Side-chain replacements in a minibinder for an Mrr domain protein

The target is a type IV restriction endonuclease Mrr domain-containing protein from Fimbriiglobus ruber, possibly a single domain: MHQINPRKWEEMIAGWYKEYGFDEVTLTPASGDRGRDVIAVKHGALSVRILDQVKAYKPGHLVTANDVRALLGVLAGDRAATKGLVTTTSEFAPGIDTDPSIAPFVPTRLEMVNGAELVRRLGDLSKK

The starting minibinder, 74 residues long: GPLTFRREDDKDDASVSLLELGKDGELTTLDKVTFDKKKVVPNPVAALGDDFYAILTYNKNTDDFSLTIPRIPQ

The predicted pose of the binder on its target:
């Protein structure tokens, strides 16, 4: 049995992007008691710049449609960002995947990573 | 066969069972991990290929997470 005690989720997610093969991975400055975003850049003929907003919510605290729309607003204002992700330890509220203000951006401009997928990613990384 | 998880709460325990669906539709428990329900929430869970699975636990008393990666028994 292998056990990890993640305290800084953004740093662990940044590690995953580095292992996945991104060339530059940084964390934005902390904002008050809010977490930090992960910025991942892959250079090449098609340069990719990802902004991943991390929501380390406790079980039962769902990521809302408003949380997701806030990221879409950031993407609209950031011409350098190729794609955004919302990554959570929890779940997304029901109906987000069919919400007409959100669904058209999935998966090209927006990806939603729930807790099961996050632990799969971090678990795969930890097996090394 | 296909793997699935069952999360169960009783009076004192929260448990995660890893189940395999066999022929004839029978479910076989491959592994079970039990936690103190008053302290820990073991959610989410995910399979990591054929050899391991992952359980994210949230401790209600410390407001901390722990990621456990048990090996699937052979």
């Amino acid at each position: 049995m292998h056990q990890i005690n993640p305290r800084k989720w953004e740093e662990m997610i940044a590690g995953w992007y580095k292992e996945y093969g991104f060339d530059e991975v940084t964390l934005t400055p902390a904002s008050g008691d809010r977490g930090r975003d992960v910025i991942a850049v892959k250079h090449g003929a098609l340069s990719v710049r990802i902004l991943d907003q991390v929501k380390a919510y406790k079980p039962g605290h769902l990521v809302t449609a408003n949380d997701v729309r806030a990221l879409l607003g950031v993407l609209a204002g950031d011409r350098a960002a190729t794609k955004g992700l919302v990554t959570t330890t929890s779940e997304f509220a029901p109906g987000i995947d069919t919400d007409p203000s959100i669904a058209p951006f999935v998966p090209t401009r927006l990806e939603m990573v729930n807790g099961a997928e996050l632990v799969r990613r971090l678990g795969d990384l930890s097996k090394k | 066969g296909p793997l699935t998880f069952r999360r169960e709460d009783d009076k004192d325990d929260a448990s995660v069972s890893l189940l395999e669906l066999g022929k004839d539709g029978e479910l076989t428990t491959l592994d079970k991990v039990t936690f103190d329900k008053k302290k820990v929430v073991p959610n989410p869970v995910a399979a990591l290929g054929d050899d391991f699975y992952a359980i994210l636990t949230y401790n209600k008393n410390t407001d901390d997470f722990s990621l456990t990666i048990p090996r699937i028994p052979q």

The site spans the target's N-terminal residues through W9, loops bearing K58, P59 and T89, and the helix from G115 to K127. The binder meets it with three strands and their neighboring loops. All structures and binding outcomes here are computational estimates, and none has been measured. Each trial makes replacements in the binder and is compared with the incumbent, the best design so far.

Trial 1. What follows from Y to L at position 58 and D to E at position 64? Result: The variant ranks far lower. Binder Y58 lies against target K58 and P59, while D64 has no steady partner. The variant has no reliable pose, and either replacement could be responsible.

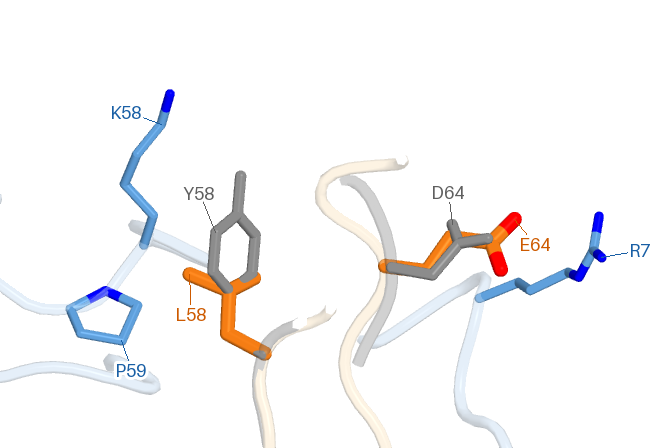
Y58L and D64E overlaid on the earlier pose near target K58 and P59, with old side chains gray, new ones orange and target residues blue. In every panel, a dashed line is a polar contact in that particular model; only those that persist from model to model count as bonds in the text.

Trial 2. What about F to Y at position 65 and I to V at position 69? Result: Predicted affinity is much lower, with no dependable placement. Binder F65 packs against target W9 and T89, where an added hydroxyl may lack a partner. Valine also shortens a side chain that only grazes the target.

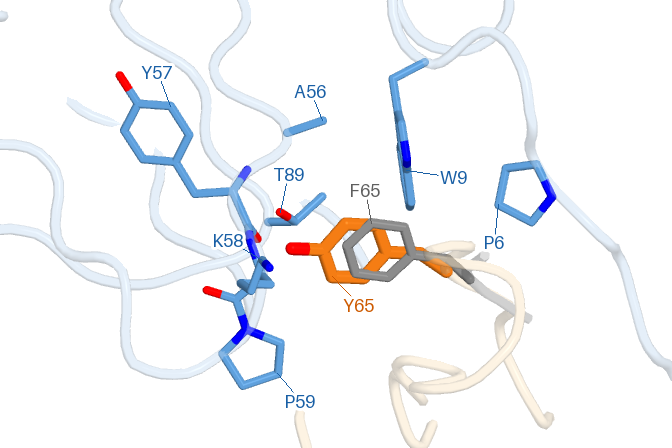
F65Y overlaid on the earlier pose near target W9 and T89.

Trial 3. How do A to L at position 54 and L to I at position 67 fare? Result: The predicted effect is strongly negative, and the pose becomes uncertain. Both original residues touch target V119, and L67 also packs and makes a backbone hydrogen bond with target I4. Added bulk or altered branching may crowd this patch.

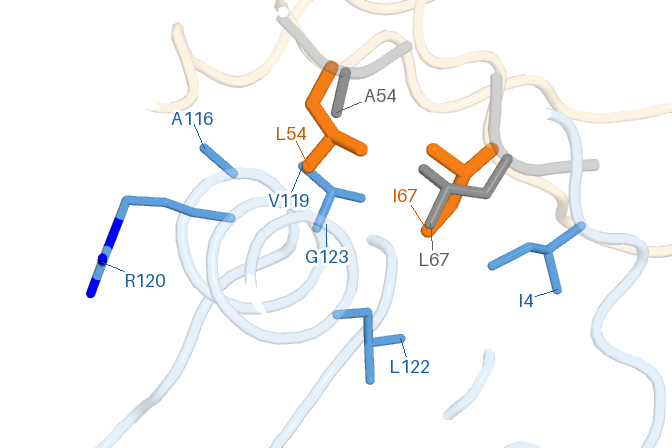
A54L and L67I overlaid on the earlier pose near target I4 and V119.

Trial 4. What happens with F to Y at position 65 and L to V at position 67? Result: The design ranks far worse and has no clear binding mode. Both replacements disturb nonpolar packing, one at target W9 and the other at target I4 and V119, where valine may be too short.

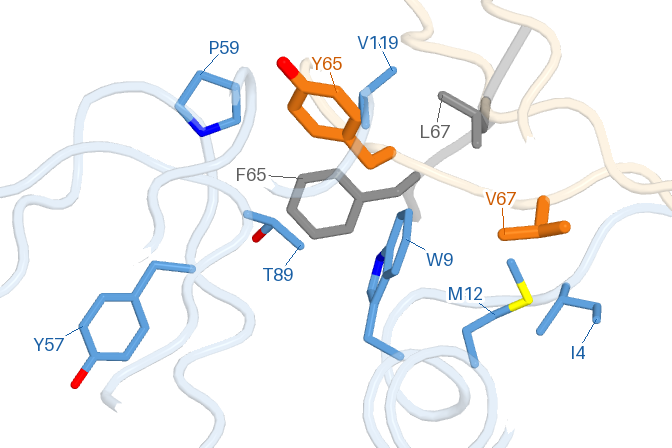
F65Y and L67V near target I4, W9 and V119.

Trial 5. And P to Q at position 44 with F to Y at position 65? Result: The pair is predicted to be highly deleterious, leaving the placement unresolved. Binder P44 rests on target G115, A116 and V119, and glutamine is more polar and flexible. Y65 recurs in three large losses, which implicates it without isolating it.

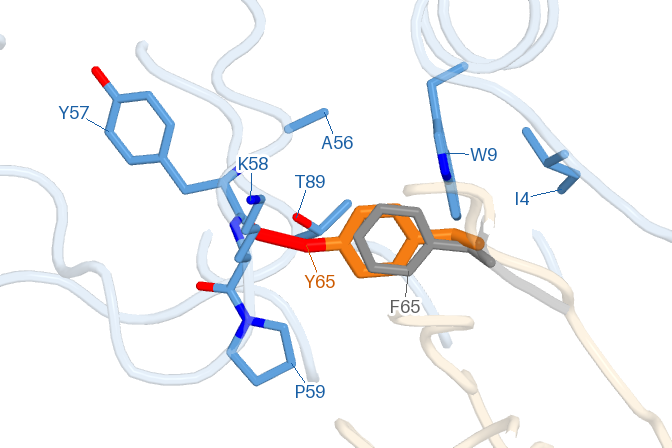
F65Y near target W9 and T89.

Trial 6. What comes of Y to W at position 58 and L to V at position 67? Result: Predicted affinity is far lower, and no pose is trustworthy. The ring against target K58 and P59 grows while the side chain against target I4 and V119 shrinks. Their effects cannot be separated here.

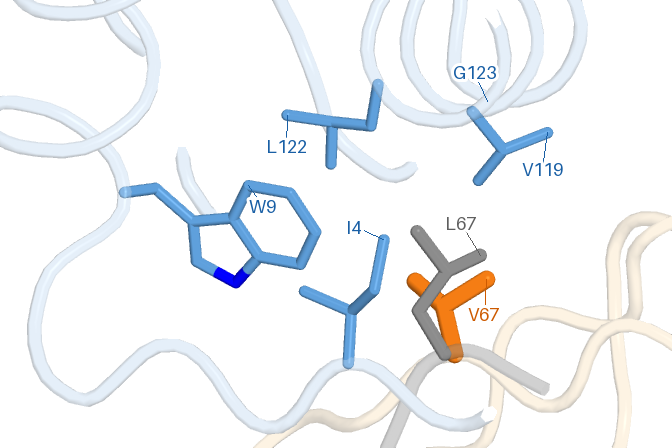
L67V near target I4 and V119.

Trial 7. How does the binder respond to L to V at position 56 and L to I at position 67? Result: It ranks lower. V56 keeps target W9 but loses T89 and V119. I67 still packs against target I4 but loses the backbone hydrogen bond and V119. Binder A46 and L48 shift from target R120 to V119. Leucine's reach plausibly suits both positions better.

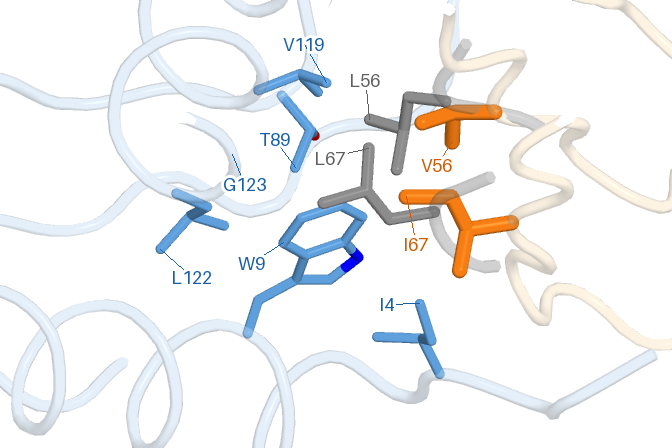
L56V and L67I near target I4, W9 and V119.

Trial 8. What about Y to W at position 58 and I to F at position 69? Result: This variant ranks higher and becomes the incumbent. W58 retains target K58 and P59. F69 packs against target H2 and G123, which isoleucine only brushed, although binder L48 and F52 lose target K127. A flat ring may fit well over the helix at glycine, but the credit belongs to the pair.

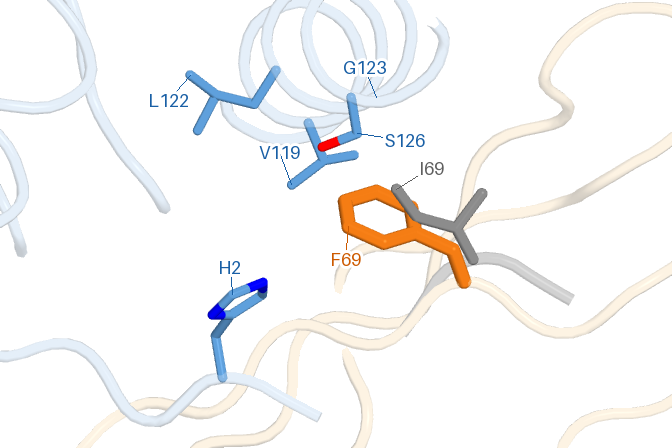
I69F near target H2 and G123.

Trial 9. What do A to I at position 47 and L to E at position 56 do? Result: Their predicted effect is sharply negative, with no settled pose. Binder A47 scarcely reaches target R120, whereas L56 lies against target W9, T89 and V119. Burying a charge in that largely nonpolar patch is probably costly.

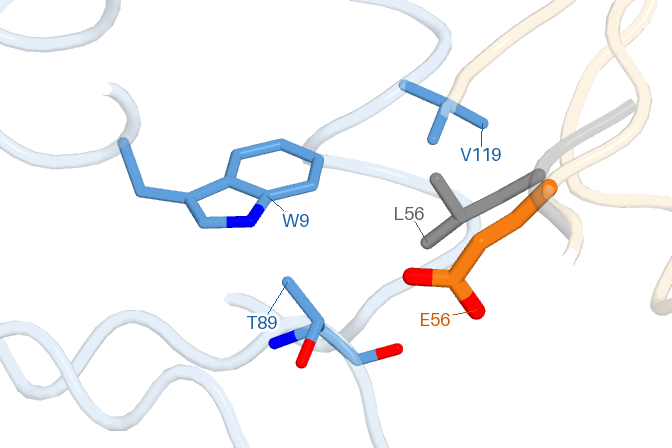
L56E overlaid on the earlier pose near target W9, T89 and V119.

Trial 10. How do S to K at position 66 and L to M at position 67 compare? Result: The variant ranks much worse and cannot be placed reliably. In the incumbent, S66 skims target Q3 and I4, and L67 packs against target V119 and L122. Either the new charge or methionine's flexibility could matter.

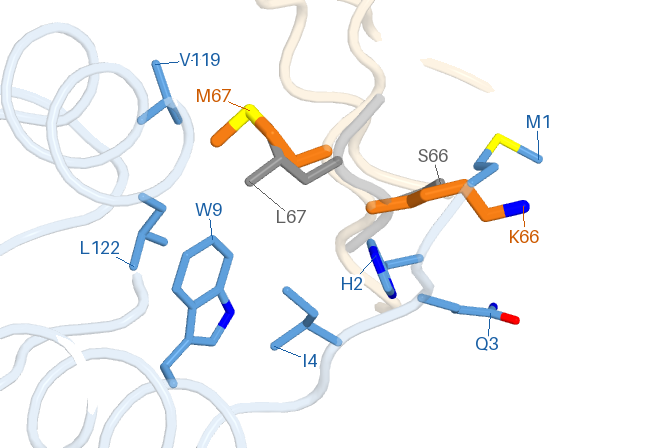
S66K and L67M overlaid on the earlier pose near target Q3, I4 and V119.

Trial 11. What follows from A to L at position 46 and S to Q at position 66? Result: Predicted affinity is higher, so both replacements join W58 and F69 in the incumbent. The longer Q66 reaches target M1. L46 touches target A116 less than alanine did, but binder V45 gains target G115 and A116, and A47 gains A116, as P44 leaves the helix. This rearrangement may contribute alongside the M1 contact.

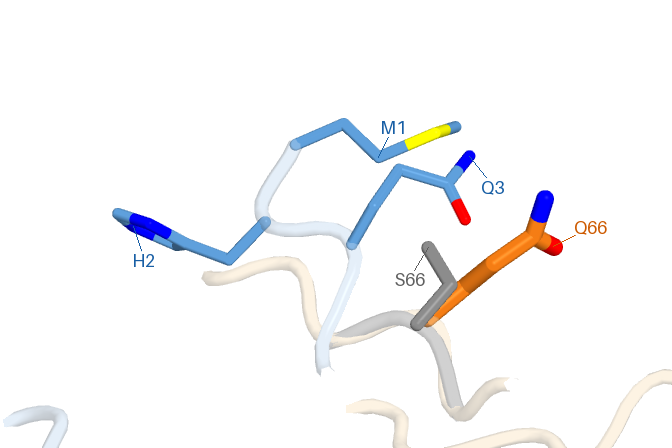
S66Q near target M1, H2 and Q3.

Trial 12. What about D to E at position 63 and D to S at position 64? Result: The pair is predicted to be roughly neutral, and the incumbent stays. Position 63 still only grazes target P6. S64 trades packing against target N5 for a hydrogen bond to Q3, and binder W58 and F65 gain target P6. These extra contacts bring no evident benefit.

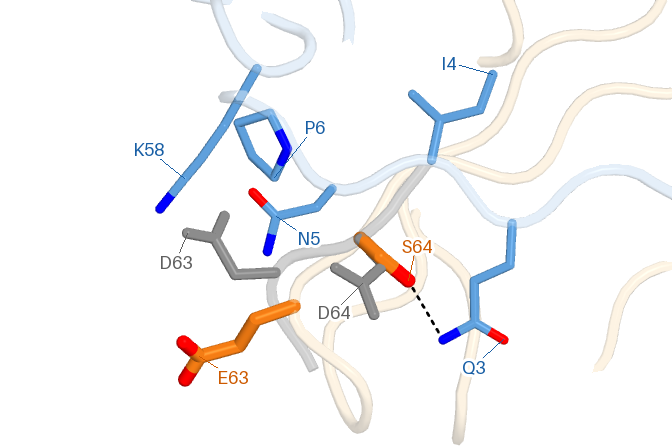
D63E and D64S near target Q3, N5 and P6.

Trial 13. What happens with L to P at position 48 and L to F at position 67? Result: The design ranks far lower, its pose uncertain. Binder L48 hardly meets target R120, but proline could disrupt its strand. L67 now hydrogen-bonds through its backbone to target H2 and packs against I4 and V119, where a ring may not fit.

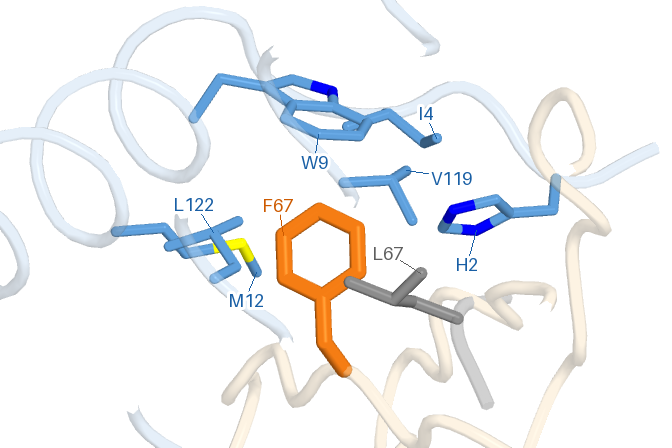
L67F near target H2, I4 and V119.

Trial 14. And W to F at position 58 with F to V at position 69? Result: Predicted affinity is much lower, with no convincing placement. Both side chains shrink, plausibly covering less of the target: K58 and P59 for the first, and H2, L122, G123 and S126 for the second.

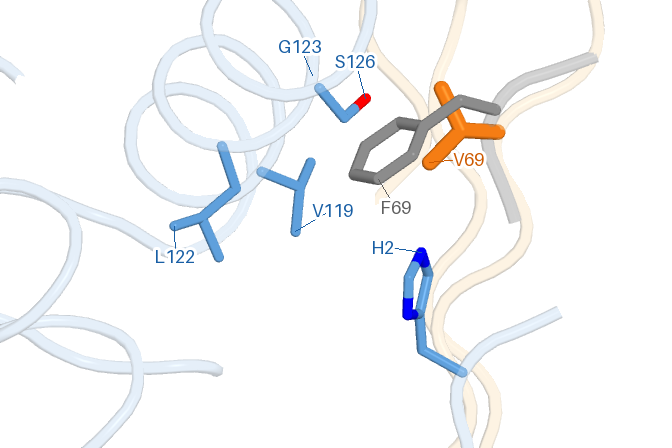
F69V overlaid on the earlier pose near target H2, L122, G123 and S126.

Trial 15. How do V to L at position 45 and F to R at position 65 fare? Result: They are predicted to be strongly deleterious, and the pose is unresolved. Binder V45 sits against target G115 and A116. F65 makes a backbone hydrogen bond to target I4 and packs against W9 and T89, surroundings that probably suit a charge poorly.

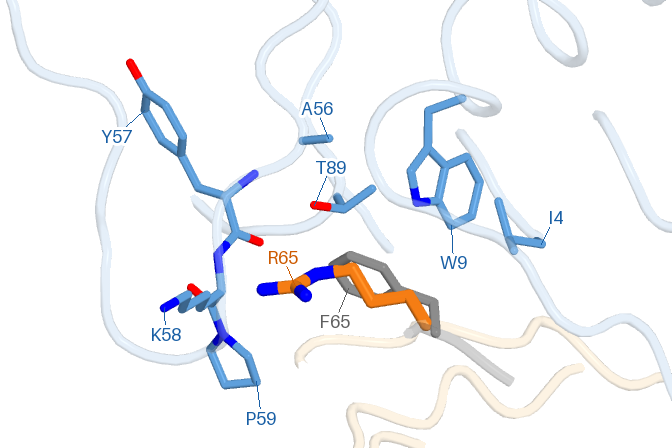
F65R overlaid on the earlier pose near target I4, W9 and T89.

Trial 16. What comes of D to N at position 64 and L to F at position 67? Result: The variant ranks far worse, without a dependable pose. Asparagine removes a charge beside target N5. F67 accompanies a second large loss, consistent with limited room between target I4 and V119.

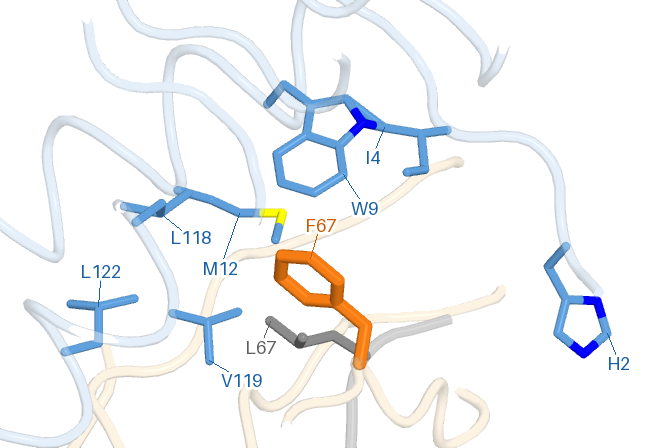
L67F near target I4, V119 and L122.

Trial 17. What do F to P at position 52 and F to V at position 65 do? Result: The predicted effect is heavily negative, and no clear pose emerges. Two rings disappear, one from target G123, D124 and K127 and the other from target W9 and T89. The smaller residues probably leave gaps.

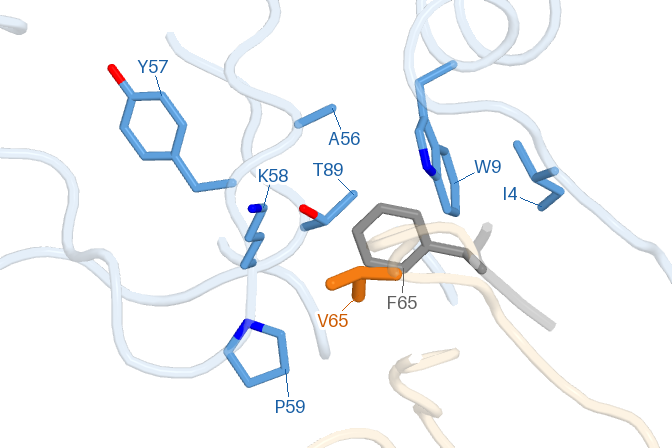
F65V overlaid on the earlier pose near target W9 and T89.

Trial 18. What about F to L at both positions 65 and 69? Result: The design ranks much lower and lacks a reliable placement. Leucine keeps the nonpolar character, suggesting that ring shape or size matters at target W9, target G123 or both.

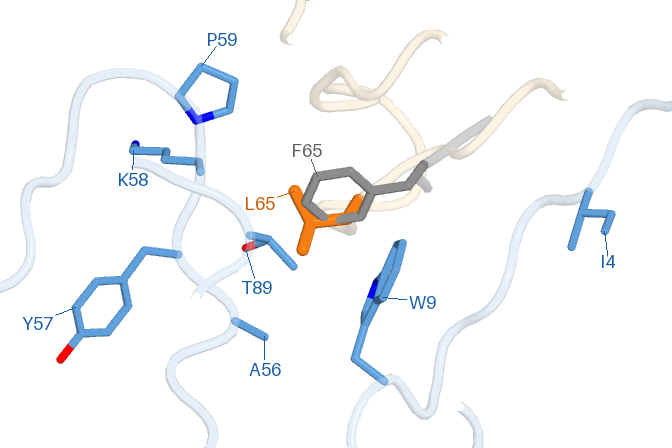
F65L near target W9 and T89.

Trial 19. How do L to K at position 48 and D to E at position 64 compare? Result: Predicted affinity is far lower. Position 48 still grazes target R120, and position 64 still packs against target N5, so the contacts do not explain the loss. Repulsion between binder K48 and target R120 is one possibility.

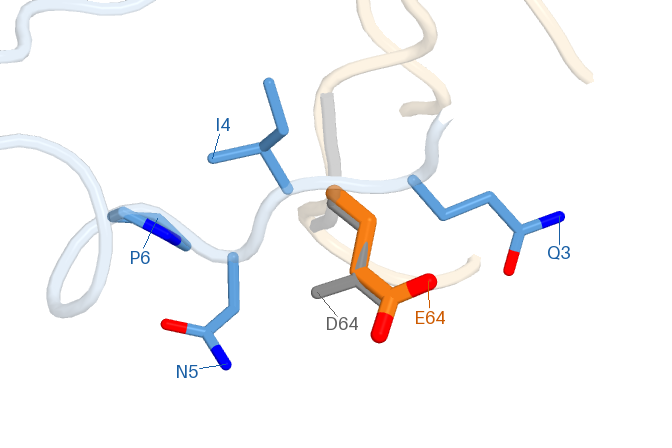
D64E near target Q3 and N5.

The best design comes from trial 11 and carries L46, W58, Q66 and F69. It ranks far higher than the start and has a confidently predicted interface: GPLTFRREDDKDDASVSLLELGKDGELTTLDKVTFDKKKVVPNPVLALGDDFYAILTWNKNTDDFQLTFPRIPQ

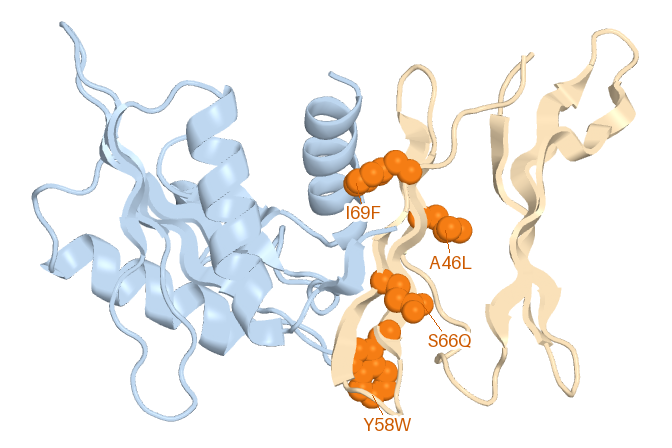
The final complex, with the target pale blue, the binder pale orange and side chains that differ from the start as orange spheres.

Against this target, the predictions favor a nonpolar center on the binder: A54 on target V119, L56 on W9 and V119, F65 on W9 and T89, and L67 on I4 and V119. The backbones of binder F65 and L67 also hydrogen-bond to target I4 and H2.

Around that center they favor broad rings, with binder W58 on target K58 and P59, F69 on H2 and the helix around G123, and F52 on G123, D124 and K127. Binder V45 and A47 cover target A116. Polar residues suit the rim, where binder Q66 meets target M1 and D50 forms a salt bridge with target K127.

The predictions argue against charges at binder positions 56 and 65, smaller side chains at 69, and any of the tested replacements for F65 or L67. Because replacements always come in pairs, each single-position preference remains an inference.